An antibody Fv against a bacterial DUF4258 domain-containing protein

The surface covered by this antibody Fv combined loops with neighbouring helices on a bacterial DUF4258 domain-containing protein, and presented both charged and hydrophobic side chains. No binder described here was made or assayed; all structures and outcomes were computed.

Target sequence: MQKPVKPAAAAVRPAKTDKPPQPWKPADATDRIRKMARGDFDLLSGLHWEEQLEARNLIVGDLLYLLKNGFVYEPGVKSTRPHLYKYEMEYTTPNSHGRTVRVVLIPCASANTIKIVTIMWRDEAVISGSRR

Starting design: VH: EVQLQESGPSLVKPSQTLSLTCSVTGDSITSGYWSWIRKFPGNKLEYMGYISYDGDTYYHPSLKSRISITRDTSKNQHYLQLSSVTTEDTATYYCANWPAGYWGEGTLVTVSA VL: DIVLTQSPATLSVTPGDSVSLSCRASQSIYFWVHWYQQKSHESPRLLIKYLIQLKSGIPSRFSGSGSGTDFTLSINSVETEDFGMYFCQQTKSFPFTFGGGTKLEIK

Computed backbone of the complex, before any changes:
């Protein structure tokens, strides 16, 4: 039986390295992710981050706005996907009411995809390992 | 600019195998996803399946026993094979890609005795 | 399978009218809805992906809205080139499915 998989169009594993090779420095990552988000990129689906949006009273427009206008401040870290890195991108969005949204994402420029790992408030408190 | 073009026979007899080719120009089929979609009489669209950039395939469960999607990366082509066709397989067949969302021109395939 | 129901089946309008085409999902698809246009004797083309994102080159008179199970494609001030078929598609769950289409025709 064929596995059910959403067409994460261009949810492609690059054959060797990304173009240019990752990791990207934060300023480069900012510019590249914004450029991808303004073009014909593919946003990879998942169950957890859709719910994370809704739980915070955010809509997909907030995510798309952040990808187009946000900033990466920290160096990328290795992901479980070969040659790809995770970045934290942050900004305020139309429905965040001045609160900064943080998105953990894995871009792949050669495949023109962005996988969303986590959507959270930047100021989300961690008390006894719990999450708000 | 990505262009896709379907080719293959327009008439197939019941119980035979339908074989179509999608020729792609303007992008490599080793990037993205390459799909087959068919439109039945009455404007019903069915997503048949796709082959990914790395060669993995995913098929509509109702077609799983009869469908094969393959590729030849050196020719930048991907292929549809649908075995044991019946008149219910009569449709216009499209190949398409994602994320850019381009579709081929479509080819009408009629299954009749 | 997630069923998408489009209504109305046919919508007859005069150029300059503003219209809304409905797509309803049998279960929540969040924002994983896309809209396509197919004119007579042409291939489908992507208009909007991810509920609200206009594809490059698509006029701003097209917009998408909705949430959960109820989605709308809006065309502000219909132009003569807009007549044709419109399909919604969901990519929340495989198998991906399309709505039955709405035909937009000249009154």
């Amino acid at each position: 039986m064929q596995k059910p998989v959403k067409p994460a169009a261009a949810a492609v594993r690059p054959a060797k390295t990304d173009k240019p090779p990752q990791p990207w420095k934060p300023a480069d990552a900012t510019d590249r992710i914004r450029k991808m988000a303004r073009g014909d990129f593919d946003l990879l689906s998942g169950l957890h981050w859709e719910e994370q949006l809704e739980a915070r009273n955010l809509i997909v427009g907030d995510l798309l706005y952040l990808l187009k206008n946000g900033f990466v401040y920290e160096p990328g870290v290795k992901s479980t996907r070969p040659h790809l890195y995770k970045y934290e991108m942050e900004y305020t969005t139309p429905n965040s009411h001045g609160r900064t949204v943080r998105v953990v994402l894995i871009p792949c420029a050669s495949a023109n995809t962005i996988k969303i790992v986590t959507i959270m408030w930047r100021d989300e408190a961690v008390i006894s390992g719990s999450r708000r | 600019e990505v262009q896709l073009q379907e080719s293959g026979p327009s008439l197939v007899k019941p119980s035979q195998t339908l074989s179509l080719t999608c020729s792609v120009t303007g992008d490599s089929i080793t990037s993205g996803y390459w799909s087959w979609i068919r439109k039945f009489p009455g404007n019903k669209l069915e997503y048949m399946g796709y082959i990914s950039y790395d060669g993995d395939t995913y098929y509509h469960p109702s077609l799983k026993s009869r469908i094969s999607i393959t590729r030849d990366t050196s020719k930048n082509q991907h292929y549809l094979q649908l075995s044991s066709v019946t008149t219910e397989d009569t449709a216009t067949y499209y190949c398409a890609n994602w994320p850019a969302g381009y579709w081929g021109e479509g080819t009408l395939v009629t299954v009749s005795a | 399978d997630i069923v998408l129901t489009q209504s109305p089946a046919t919508l007859s309008v005069t150029p300059g009218d503003s219209v809304s085409l409905s797509c309803r999902a049998s279960q929540s698809i969040y924002f994983w809805v896309h809209w396509y246009q197919q004119k007579s004797h042409e291939s489908p083309r992507l208009l909007i992906k991810y509920l609200i994102q206009l594809k490059s080159g698509i006029p701003s008179r097209f917009s998408g809205s909705g949430s959960g199970t109820d989605f709308t494609l809006s065309i502000n001030s219909v132009e003569t080139e807009d007549f044709g078929m419109y399909f919604c598609q969901q990519t929340k769950s495989f198998p991906f499915t399309f709505g039955g289409g709405t035909k937009l025709e000249i009154k």

Numbering is sequential along each chain. Binder residues are marked heavy or light, and all others belong to the target.

The first step, light p.Gln53Glu, changed a CDR-L2 glutamine that hydrogen-bonded to the backbone of Ala37. Predicted affinity rose greatly, and the variant became the current lead. In a shifted pose, the glutamate lay against Leu64 and formed a salt bridge with Lys68. This charge pair, unavailable to a neutral amide, probably drove the gain.

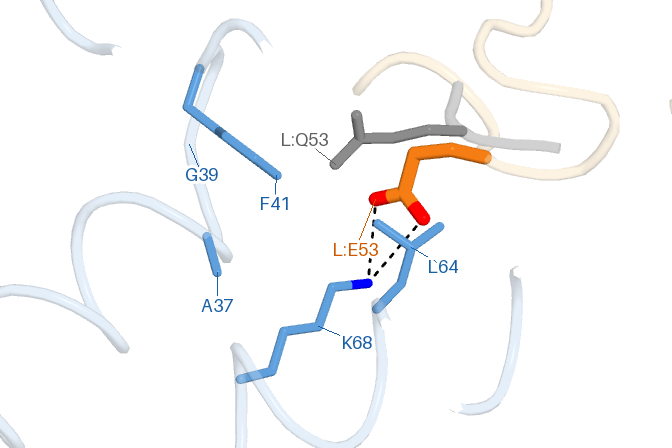
Light p.Gln53Glu is shown near Ala37, Leu64 and Lys68, with the old side chain gray, the new one orange and target residues blue. These views use one predicted model apiece and draw its polar contacts as dashes; the description keeps to bonds found in a majority of the models.

In heavy p.Tyr33Leu/light p.Tyr30Gln, the CDR-H1 tyrosine had hydrogen-bonded to Asp42, and the CDR-L1 tyrosine had rested on Glu50, Glu51 and Glu54. Together, the changes appeared to disfavor modelled binding strongly and were dropped. No reliable pose emerged, so contacts could not apportion the loss.

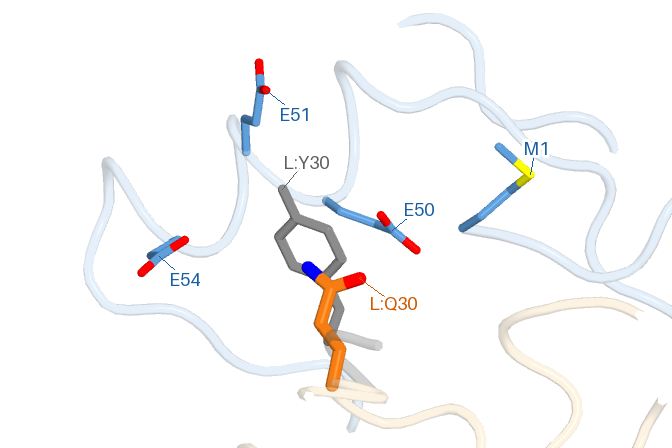
Light p.Tyr30Gln is shown beside Glu50, Glu51 and Glu54.

Heavy p.Tyr33Phe removed only the hydroxyl from the tyrosine bonded to Asp42. The target was predicted to find this an essentially unchanged partner, and the current lead stood. The ring now touched Lys3 instead, suggesting that the hydrogen bond was dispensable.

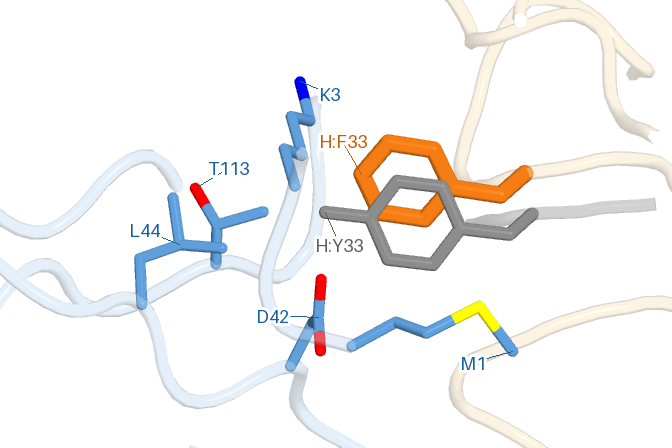
Heavy p.Tyr33Phe is shown with Lys3, Asp42 and Thr113.

Heavy p.Tyr33Asn/p.Pro99Phe replaced the same tyrosine and a CDR-H3 proline lying against Asp40, Phe41 and Asp42. The pair came out about level with the current lead in prediction and was not retained. The asparagine only grazed Asp42, while the phenylalanine leaned on it. Heavy Trp98 and light Tyr50 lost their hydrogen bonds to Asp42, perhaps offset by a new salt bridge from light Lys92 to Glu50.

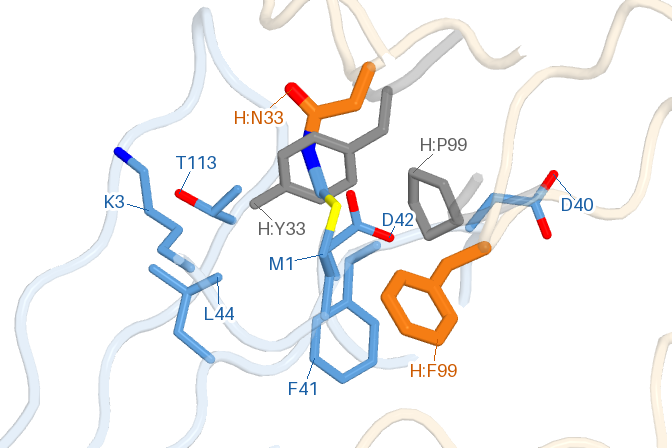
Heavy p.Tyr33Asn/p.Pro99Phe is shown around Asp40, Phe41 and Asp42.

The next step combined heavy p.Ser31Ala/p.Tyr53Pro with light p.Lys49Gly/p.Lys92His. Heavy Ser31 had brushed Ser110 through Asn112, and heavy Tyr53 had hydrogen-bonded to Arg81 and touched Ala111. Light Lys49 had paired with Asp40, while light Lys92 scarcely reached Glu50. Computed affinity fell sharply, and the set was discarded. The variant could not be placed with confidence; a lost salt bridge and a proline-distorted loop were both plausible causes.

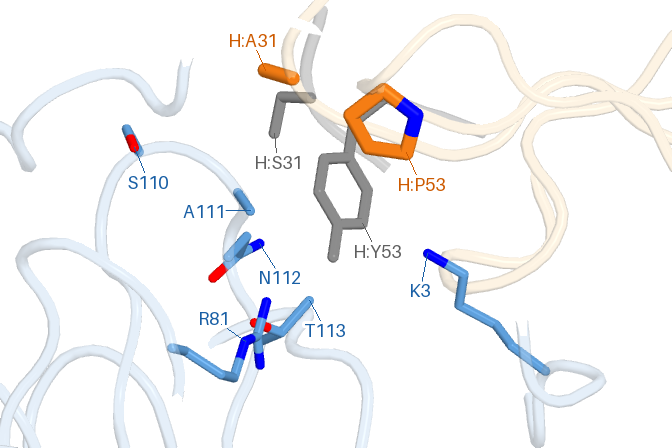
Heavy p.Ser31Ala/p.Tyr53Pro is overlaid on the earlier pose near Arg81, Ser110 and Ala111.

Heavy p.Trp98Arg replaced a CDR-H3 tryptophan that lay against Asp42 and hydrogen-bonded to it. On its own, the change appeared to favor modelled binding, and it entered the current lead. As the pose shifted, arginine formed salt bridges with Asp40 and Asp42 and hydrogen bonds to the backbones of Asp40 and Ala111. Light Lys49 also paired with Asp42, which heavy Tyr33 released. A cation able to donate several hydrogen bonds probably suited this acidic loop better than an indole.

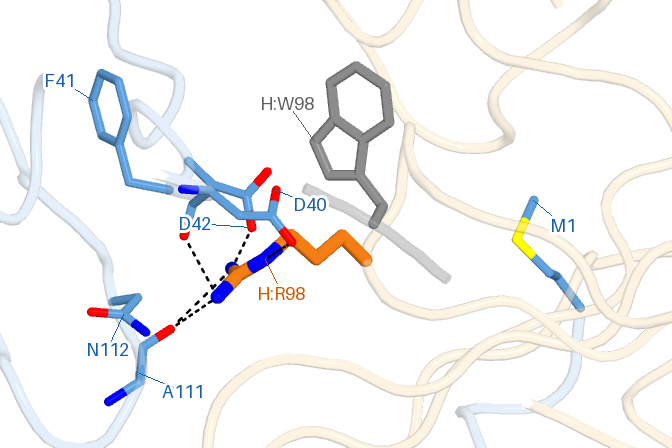
Heavy p.Trp98Arg is shown with Asp40, Asp42 and Ala111.

Light p.Phe31Val shortened a CDR-L1 side chain that covered Trp49, Glu50 and Val60. The target was expected to find this a much looser partner, so phenylalanine stayed. In an altered pose, valine reached only Val60. New hydrogen bonds elsewhere apparently could not replace the ring's broad contact.

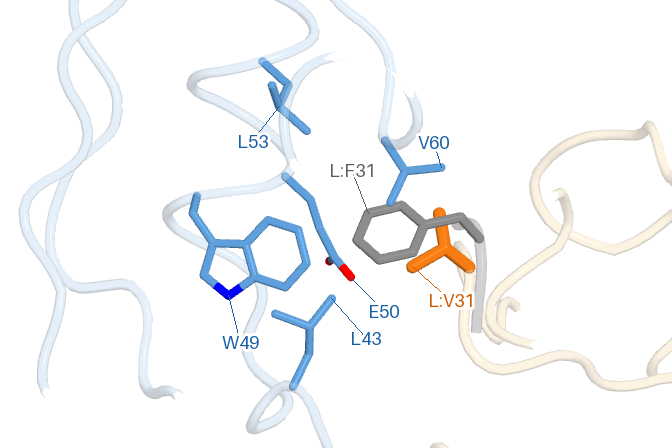
Light p.Phe31Val is shown among Trp49, Glu50 and Val60.

Heavy p.Ser31Asn/p.Gly55Pro came with light p.Tyr30Glu/p.Tyr50Arg. Heavy Ser31 had bonded to the Ser110 backbone, and heavy Gly55 had skimmed Arg13. Light Tyr30 had covered the helical glutamates, and light Tyr50 had held Leu43 through packing and a backbone hydrogen bond. The variant was predicted to fall far behind the current lead and was set aside. No dependable pose was found. Placing glutamate among glutamates may have caused repulsion, but that change was not isolated.

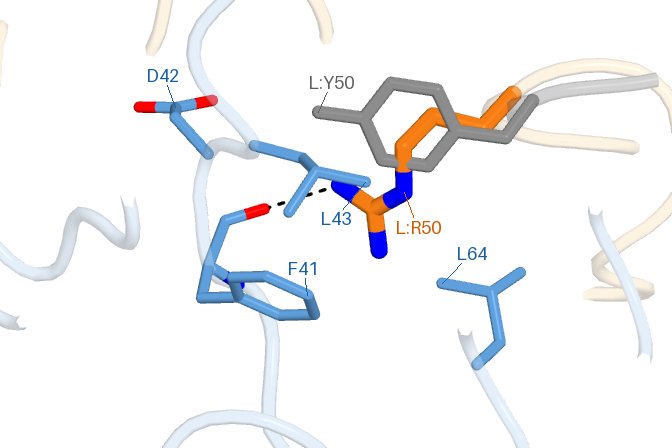
Light p.Tyr50Arg is shown near Asp42, Leu43 and Leu64.

In heavy p.Asp54Ser/light p.Tyr30Asn, the CDR-H2 aspartate had bonded through its backbone to Arg13, and the tyrosine had spanned Glu50, Glu51 and Glu54. Predicted affinity decreased greatly, and neither change was kept. Serine hardly met Arg13, while asparagine hydrogen-bonded to Glu50 but left the other glutamates uncovered. Reduced coverage of the helix was a likely contributor.

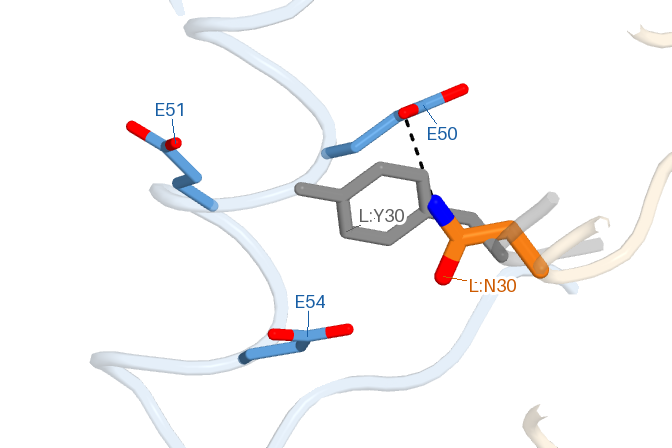
Light p.Tyr30Asn is shown against Glu50, Glu51 and Glu54.

Heavy p.Arg98Tyr/light p.Tyr30Met exchanged the arginine paired with Asp40 and Asp42 and the tyrosine lying across the glutamates. Jointly, the changes appeared to disfavor computed binding severely, leaving the current lead in place. Without a trustworthy pose, the loss of charge pairing and ring contact remained only a possible explanation.

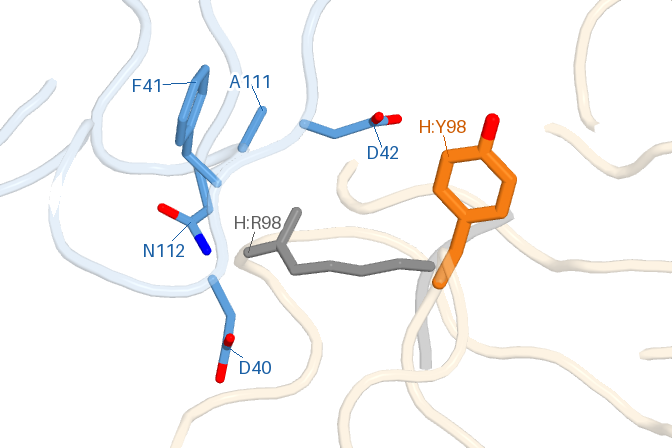
Heavy p.Arg98Tyr is shown with Asp40, Phe41 and Asp42.

Heavy p.Tyr33Phe/light p.Lys92Arg changed a tyrosine that by then rested on Ala111 and Thr113, and a CDR-L3 lysine whose backbone bonded to Ser45. The target was predicted to find this a tighter partner, and both changes were carried forward. Phenylalanine kept the ring's contacts, and arginine formed a salt bridge with Glu50. That bridge was a plausible source of the gain, although the phenylalanine had been tried alone only in an earlier pose.

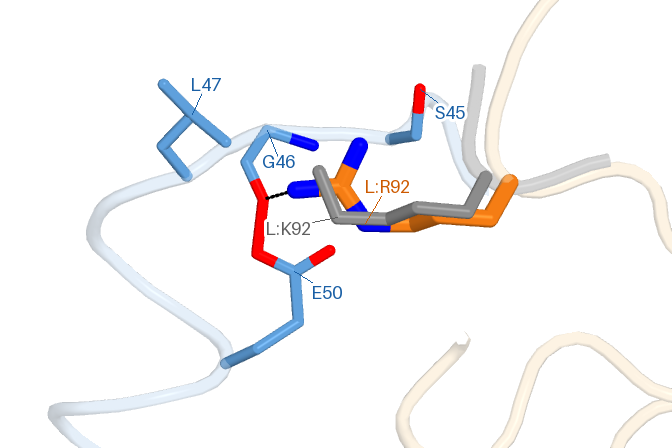
Light p.Lys92Arg is shown near Ser45 and Glu50.

Heavy p.Ser52Ala/p.Tyr58Glu/p.Pro99Ser/p.Ala100Ser altered CDR-H2 and CDR-H3. The proline had only brushed Asp42, and the others had no lasting contact. The set came out ahead in prediction and became the current lead. The pose moved: heavy Ser99 met Asp40 and Phe41 and bonded through its backbone to Asp42, while heavy Ser100 touched Asp40. Heavy Arg98 lost its Asp42 salt bridge, and the changed CDR-H2 residues still made no steady contact. Serine's backbone NH, which proline lacks, may have helped, but no single change could be credited.

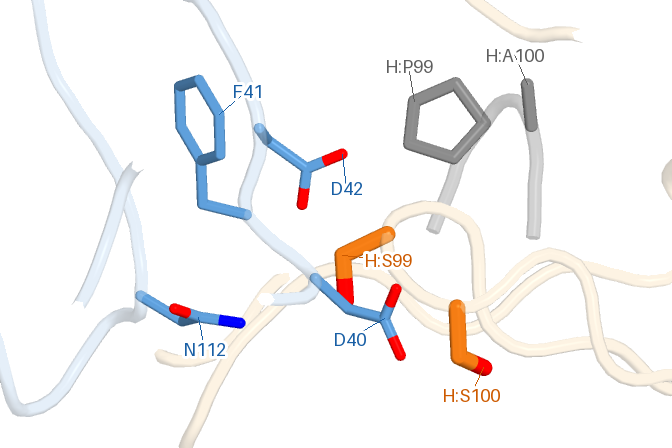
Heavy p.Pro99Ser/p.Ala100Ser is shown by Asp40, Phe41 and Asp42, with the old binder overlaid on the new pose.

Heavy p.Ser99Thr/light p.Leu51Phe enlarged the serine beside Asp40 through Asp42 and a CDR-L2 leucine touching Val60. Predicted affinity decreased, and the pair was dropped. Both new residues kept the same partners, but heavy Arg98 lost its packing against Asp42 and light Ile52 left Val60. The extra bulk may have displaced these neighbours.

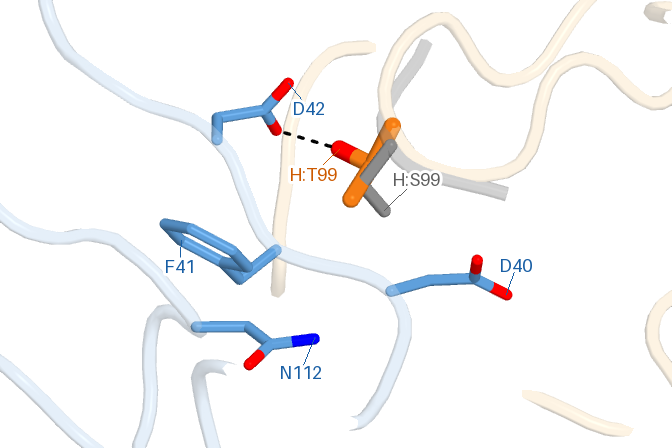
Heavy p.Ser99Thr is shown beside Asp40, Phe41 and Asp42.

Light p.Lys55Gln neutralized a CDR-L2 lysine salt-bridged to Asp40. Taken alone, it appeared roughly neutral for modelled binding and was not adopted. Glutamine scarcely reached Asp40, but the pose shifted, and new heavy-chain contacts with Arg13, Ala15 and Lys16 may have compensated.

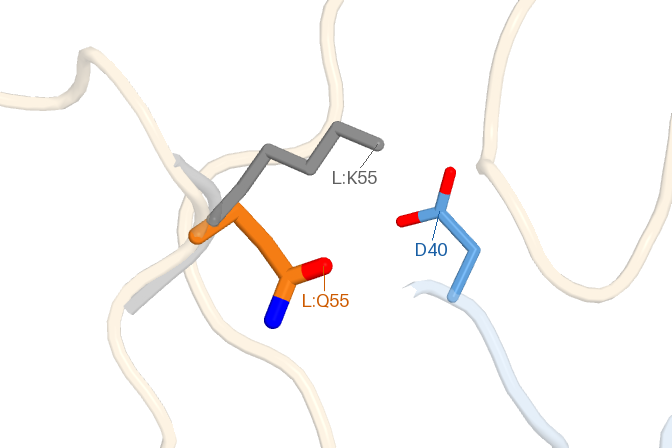
Light p.Lys55Gln is shown near Asp40, with the old binder overlaid on the new pose.

The best design came from the twelfth step and carried heavy p.Tyr33Phe/p.Ser52Ala/p.Tyr58Glu/p.Trp98Arg/p.Pro99Ser/p.Ala100Ser and light p.Gln53Glu/p.Lys92Arg. It was predicted to bind far better than the starting design, through a confidently modelled interface.

Final design: VH: EVQLQESGPSLVKPSQTLSLTCSVTGDSITSGFWSWIRKFPGNKLEYMGYIAYDGDTEYHPSLKSRISITRDTSKNQHYLQLSSVTTEDTATYYCANRSSGYWGEGTLVTVSA VL: DIVLTQSPATLSVTPGDSVSLSCRASQSIYFWVHWYQQKSHESPRLLIKYLIELKSGIPSRFSGSGSGTDFTLSINSVETEDFGMYFCQQTRSFPFTFGGGTKLEIK

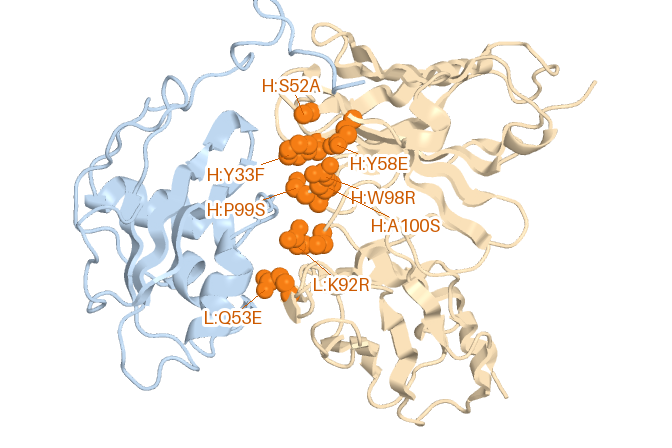
The whole final complex is shown with the target pale blue, the binder pale orange and side chains differing from the start as orange spheres.

Overall, the predictions favored complementary charges around an aromatic centre. The clearest gains came from glutamate at light 53, facing Lys68, and arginine at heavy 98, facing the loop bearing Asp40 and Asp42. Arginine at light 92, phenylalanine at heavy 33 and serines at heavy 99 and 100 were favored within combinations. Light Phe31 supplied the ring over Trp49 and Val60, while light Tyr30, light Trp32 (never varied) and light Tyr50 covered the adjoining helix and loop. The hydroxyl at heavy 33 and the charge at light 55 appeared dispensable.

The predictions argued against shrinking light Phe31 to valine or enlarging heavy 99 and light 51 together. They also disfavored every variant that replaced light Tyr30, light Lys49 or light Tyr50, or put proline into CDR-H2, although those changes always came with others.